Designing a minibinder for an Actinomycetota methyltransferase

The target is a methyltransferase from Actinomycetota: MTDHRADPGPDHPQLRDYVAWHAAYDDHESSLSVRLRHVQQAILEWLDRTPGSVRVLSVCAGQGHDILGALQARGRNDRARVSGALVEIYPINAAVARRRIAQLDLALNVVQADAGTTATYVDLIPADLLLLSGIMGNISASDIERLVHVARQLCAPGATVIWTRGAQDPDLGTDIRRWFNQAGFEELSCEEWIEGTGMRVGVNRLNTPPQQLHPGELIFTFYR

The starting minibinder is: SEEEEIKEELKELIEKFIEKLDERAEKKELRKLSKELLKKMVKMVKYKKLDAEDVLEFMGFVDFYLAQPGDDKEQREIIKKLGKKLAKRLD

Predicted complex (target, then binder):
Amino acid sequence: MTDHRADPGPDHPQLRDYVAWHAAYDDHESSLSVRLRHVQQAILEWLDRTPGSVRVLSVCAGQGHDILGALQARGRNDRARVSGALVEIYPINAAVARRRIAQLDLALNVVQADAGTTATYVDLIPADLLLLSGIMGNISASDIERLVHVARQLCAPGATVIWTRGAQDPDLGTDIRRWFNQAGFEELSCEEWIEGTGMRVGVNRLNTPPQQLHPGELIFTFYR
Amino acid sequence: SEEEEIKEELKELIEKFIEKLDERAEKKELRKLSKELLKKMVKMVKYKKLDAEDVLEFMGFVDFYLAQPGDDKEQREIIKKLGKKLAKRLD
Repeated sequence: MTDHRADPGPDHPQLRDYVAWHAAYDDHESSLSVRLRHVQQAILEWLDRTPGSVRVLSVCAGQGHDILGALQARGRNDRARVSGALVEIYPINAAVARRRIAQLDLALNVVQADAGTTATYVDLIPADLLLLSGIMGNISASDIERLVHVARQLCAPGATVIWTRGAQDPDLGTDIRRWFNQAGFEELSCEEWIEGTGMRVGVNRLNTPPQQLHPGELIFTFYR
Repeated sequence: SEEEEIKEELKELIEKFIEKLDERAEKKELRKLSKELLKKMVKMVKYKKLDAEDVLEFMGFVDFYLAQPGDDKEQREIIKKLGKKLAKRLD
């Protein structure tokens, strides 16, 4: 009997990671709830300004609290016009997300795959909304920069990207905003969900031509 | 035994959580109870009395409900159903 940290099969690895994450979260419990509300509000505002059929791509979706919670707050017509994918490697997270998608009768698929490689996205793009929530606090600065530049390969013309960054050292908020600008995105907003802390929800829009996807490239690796 | 004591405490705590949810208790109070639930449910997973998948599913819906402003009856009913399933599996 062998215990593998990356093995999604045993019931313990994902629960262990959830418990560890939850314990680190204790001092910031209300801040993560506030973050979620800000992300959901940004999604709702995007829906209001974006008519017609739209495609969402959620990177490292977890259980999909951001997009599924936002869509739960909308009526049948808004739910029906949204399609797309949630990329999540952990099978238990994927199973929970699929159940909520079915309960809401949404045209969203959960793709169990590694979000850190471009090969994953070949059949999932282009996205009108790209969600990068809960990623940038868990990867290196160089991986964040690469992710921001790869975002252009995932987006449709005029697409919106919503991203989050917690209060980590070093504070990369200014750098991330600059990287989005360099990658061809205009900034629509960048709000601190707890004033003075550097904890940010950013909303950017692609205002340059999209870039073709280059499959098989590494984007990021999570810290252990 | 320690296992039996924790099992009975967890069943009581699930019932209390469901009762407080029905009463529409403040989310701060529910959040505190959910932390106690998680601690005991993790132990029951270690004792092989609960599956990690079921614990994660329940906690996911609880986290979602607690993070939202307002009060959604359908979310409360889902949480209650999942909590009752967990309690039944402890029998």

Every structure and binding outcome here is a prediction, with no laboratory measurement behind it.

What does D63Y do? In the binder's third helix, D63 hydrogen-bonds to target Y18. By the model, the mutant is less likely to bind, so the starting design remains the incumbent. The complex cannot be placed reliably, but the bulky ring may be a poor substitute for a small hydrogen-bond acceptor.

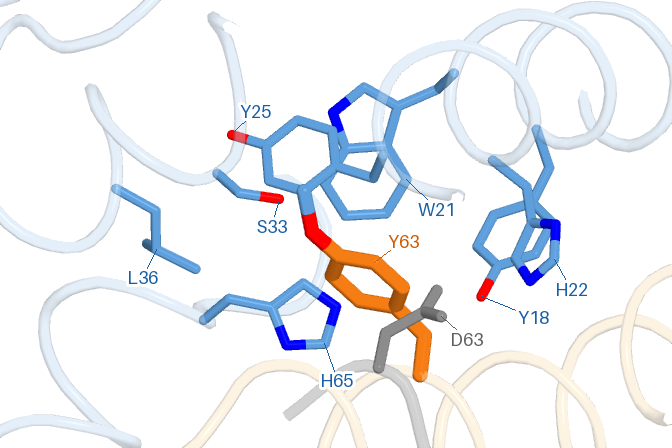
D63Y near target Y18, H22 and H65, with the old side chain gray, the new one orange and target residues blue. These views use one predicted model apiece and draw its polar contacts as dashes; the text goes by what most predictions agree on, which may be fewer bonds.

How does V55I fare, enlarging a third-helix valine that only grazes target L15? Predicted binding is about the same, and the change is dropped. Isoleucine also just brushes L15, while binder V45 loses contact with it, so the extra carbon seems to add little.

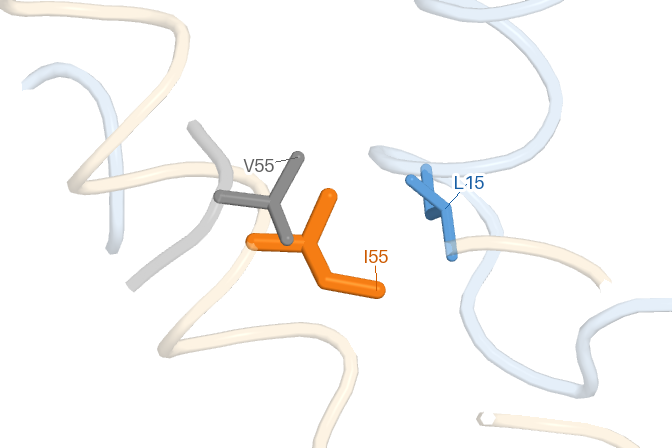
V55I beside target L15.

What about D51S/E53D? The binder's loop residue D51 has no regular partner, while E53, in the third helix, rests against target I92. The pair is computed to be roughly neutral and is not kept. Its binding geometry is uncertain, leaving no contacts to explain the result.

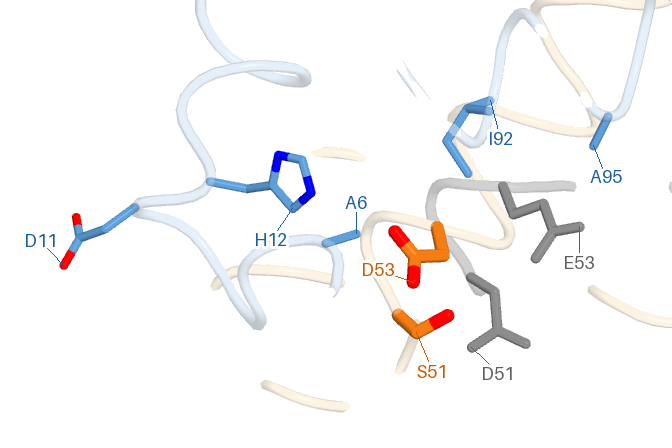
D51S/E53D near target D11, H12 and I92.

What if D63L replaces the hydrogen bond to target Y18 with a hydrophobic side chain? This is predicted to diminish binding, and aspartate stays. No dependable arrangement emerges, but with both tyrosine and leucine faring worse, the position probably prefers something small and polar.

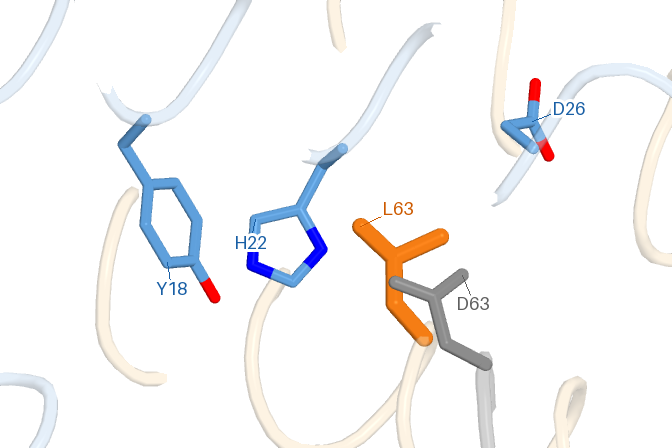
D63L near target Y18, H22 and D26.

How does F64Q compare, replacing a third-helix ring that lies against target H65, G69 and R100? The mutant is expected to be a weaker binder and is set aside. Its placement is unclear, though glutamine plausibly cannot supply the ring's broad nonpolar surface.

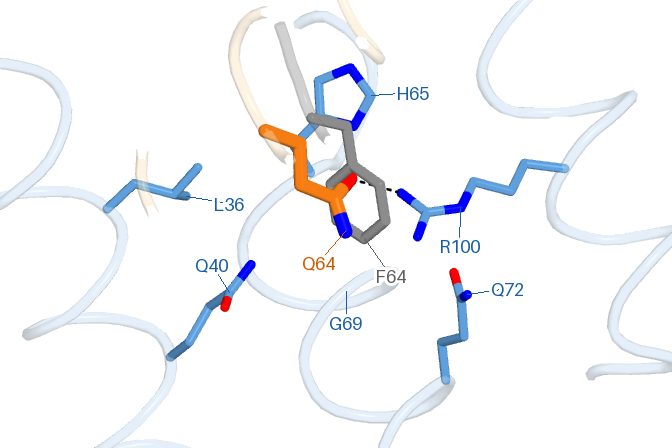
F64Q among target H65, G69, Q72 and R100.

What happens with Q75L, at a fourth-helix glutamine that hydrogen-bonds to target Q72? It is predicted to boost binding greatly, and the mutant becomes the incumbent. The leucine settles against target R100 and Q103, while binder R31 loses its contact and salt bridge with target E29. Arginine and glutamine have carbon stems beneath their polar tips, and covering these may be worth more than the polar bonds given up.

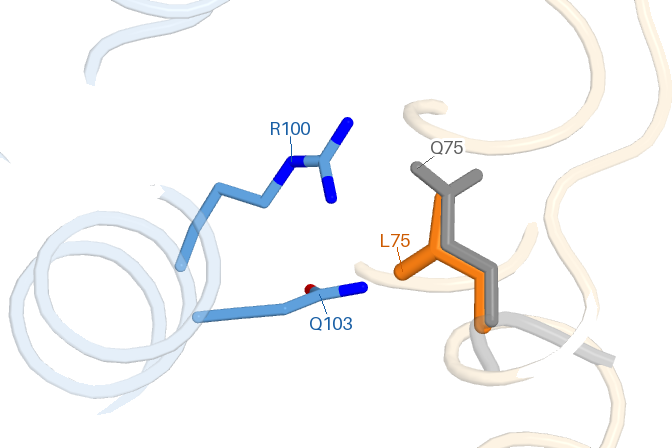
Q75L beside target R100 and Q103, with the old binder overlaid on the new pose.

What does E74T/I78T do on top of that? Both sit in the fourth helix, where E74 touches target Q103 and I78 touches target R99. The pair is computed to be favorable and is carried forward. T74 stays against Q103, and T78 now hydrogen-bonds to it. Binder F61 gains contact with target R100, and binder K81 approaches the similarly charged target R99. Packing is lost between binder D63 and target Y18, and between binder L75 and target Q103. The new hydrogen bond may help, but neither change can be credited alone.

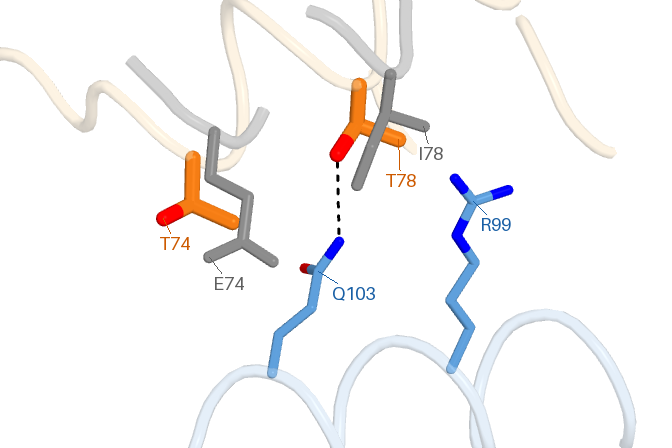
E74T/I78T beside target R99 and Q103.

How does the incumbent take M59W/D72S? Its third-helix M59 leans on target Y18, while its loop residue D72 hydrogen-bonds to target Q72 and forms a salt bridge with target R100. The model finds this mutant far less likely to bind, and both changes are discarded. With no trustworthy complex to inspect, the cause could be crowding by tryptophan, the missing charge, or both.

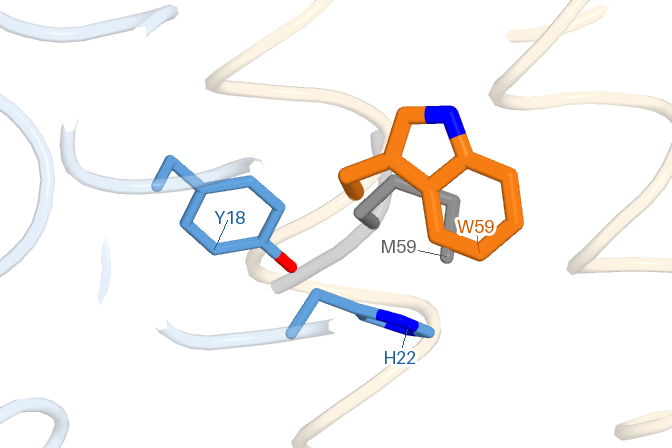
M59W beside target Y18 and H22.

What comes of L56F, at a third-helix leucine nestled among target Q14, L15, Y18 and I92? A much weaker binder is expected, so leucine stays. Phenylalanine keeps those neighbors except L15. Binder A52 also loses target L15 and binder L38 loses target Y18, although binder M59 and D63 pick up target H22. The ring probably fits this spot poorly and disturbs the surrounding packing, despite being hydrophobic.

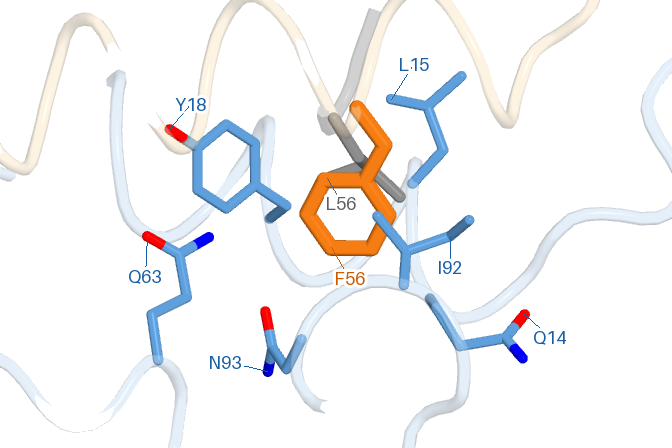
L56F among target Q14, L15, Y18 and I92.

What does a charge do in F64E, where the binder's ring now meets target H65, L68 and R100? The change is computed to be unfavorable and is left behind. The binder shifts, and glutamate touches target L36, hydrogen-bonds to target Q40 and H65, and forms a salt bridge with R100. Binder F61 trades target V96 and R99 for H65, binder A67 reaches target S33 and L36, and binder D72 loses its bridge to R100. The new polar bonds apparently do not repay what is displaced.

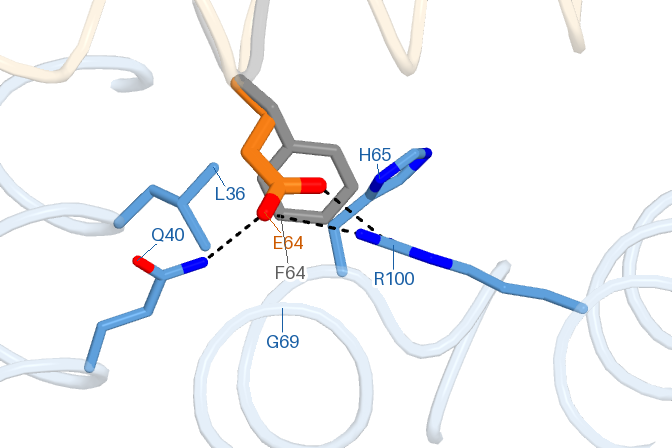
F64E near target L36, Q40, H65 and R100, with the old binder overlaid on the new pose.

And T78G, removing the fourth-helix side chain that hydrogen-bonds to target Q103? It is predicted to diminish binding sharply, and threonine is retained. The model settles on no clear arrangement. Glycine cannot make that side-chain bond and tends to destabilize helices, and either effect could matter.

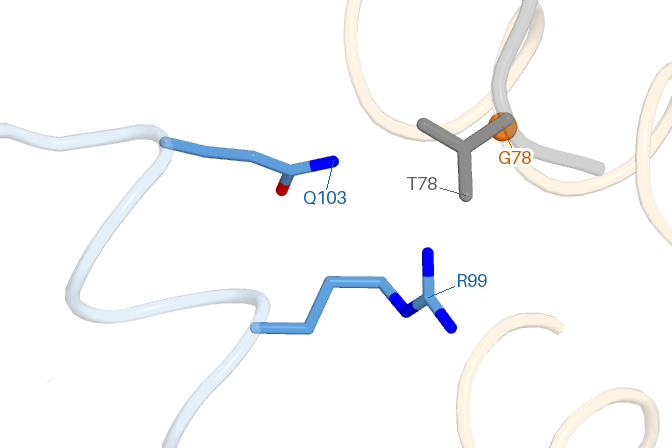
T78G near target R99 and Q103.

What is the effect of P69K, at a binder loop proline with no lasting target contact? This mutant is more likely to bind, by the model, and becomes the incumbent. Lysine finds no regular partner either, but binder D63 gains a hydrogen bond to target H22. Replacing the rigid proline may let the neighboring helix sit better, though the contacts do not establish this.

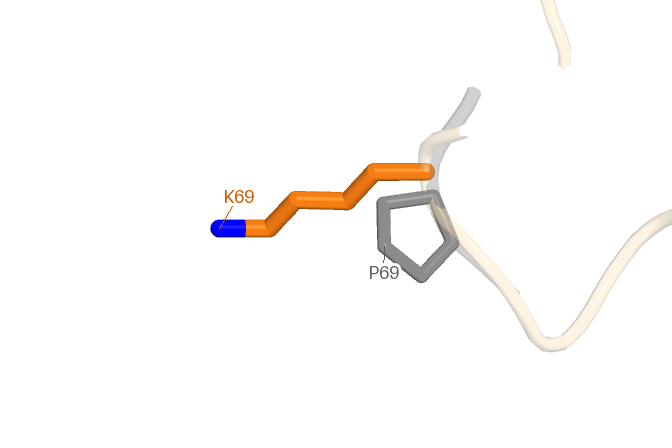
P69K, with no target residue close enough to draw.

How does D72N fare, neutralizing the loop aspartate that pairs with target R100? It is computed to be strongly unfavorable, so the incumbent stands. Asparagine makes no persistent target contact. Since the two side chains are nearly the same size, the negative charge is probably what counts.

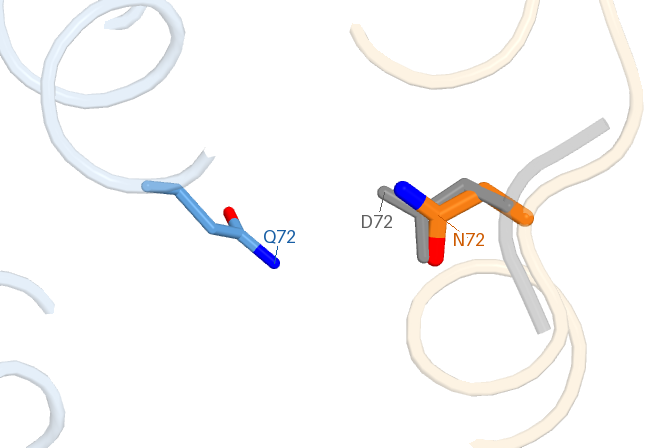
D72N near target Q72, with the old binder overlaid on the new pose.

What does F64E do with the altered loop in place? Binder F64 now contacts target G64, H65, L68 and R100, with a backbone hydrogen bond to target Q72. The mutant is expected to be a far weaker binder and is dropped. The binder shifts again, with glutamate touching target L36 and bonding to target Q40, H65 and R100. Despite some gains elsewhere, binder F61 loses target V96 and R99, and binder D63 loses its bond to target H22. Together with F64Q, this suggests that the nonpolar ring helps seat the helix.

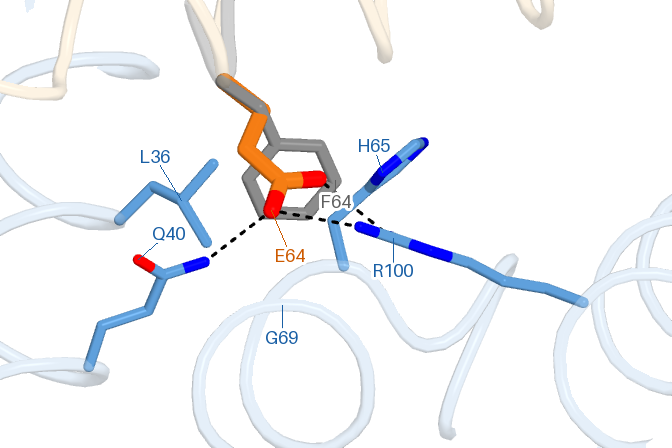
F64E among target L36, Q40, H65 and R100, with the old binder superimposed on the new pose.

What follows from E57Q, at a third-helix glutamate that touches target V96 and forms a salt bridge with target R99? By the model, binding becomes far less likely, and glutamate stays. Glutamine manages only a hydrogen bond to R99, which suggests that charge pairing matters here too.

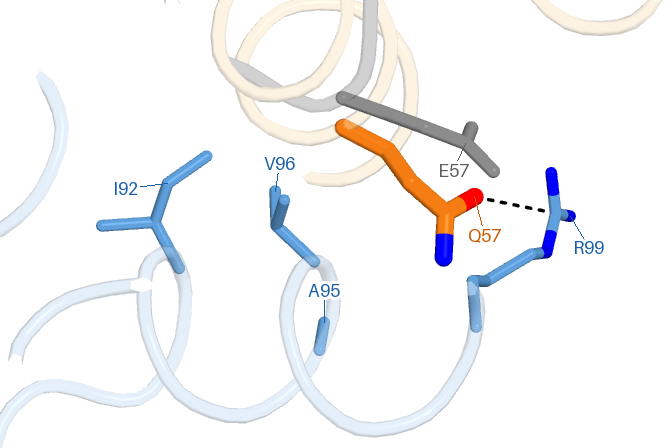
E57Q near target V96 and R99.

The best design overall carries P69K/E74T/Q75L/I78T and is expected to be a far stronger binder than the start, with a confidently predicted interface. Its sequence is: SEEEEIKEELKELIEKFIEKLDERAEKKELRKLSKELLKKMVKMVKYKKLDAEDVLEFMGFVDFYLAQKGDDKTLRETIKKLGKKLAKRLD

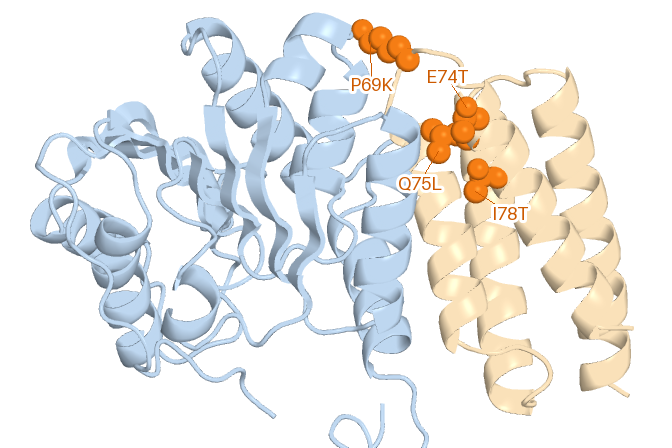
The whole final complex, with the target pale blue, the binder pale orange and side chains that differ from the start as orange spheres.

The predictions favor a binder whose third helix carries the interface with well-fitted hydrophobic side chains: leucine at 56 against target Q14, L15 and Y18, and phenylalanine at 64 against target G64, H65, L68 and R100. Binder L38, V42, V45, A52, M59 and F61 extend that packing, though none is tested alone. Around this core, the model prefers acids at binder 57 and 72, facing target R99 and R100, and a small hydrogen-bonding aspartate at 63 for target Y18 and H22.

On the binder's fourth helix, the predictions favor leucine at 75 against target R100 and the threonine pair at 74 and 78 beside target Q103, with lysine over proline at 69 in the preceding loop. They argue against an aromatic ring at binder 56, larger hydrophobic residues at 63, polar or acidic replacements at 64, glycine at 78, and neutralizing either acid that faces the target's arginines.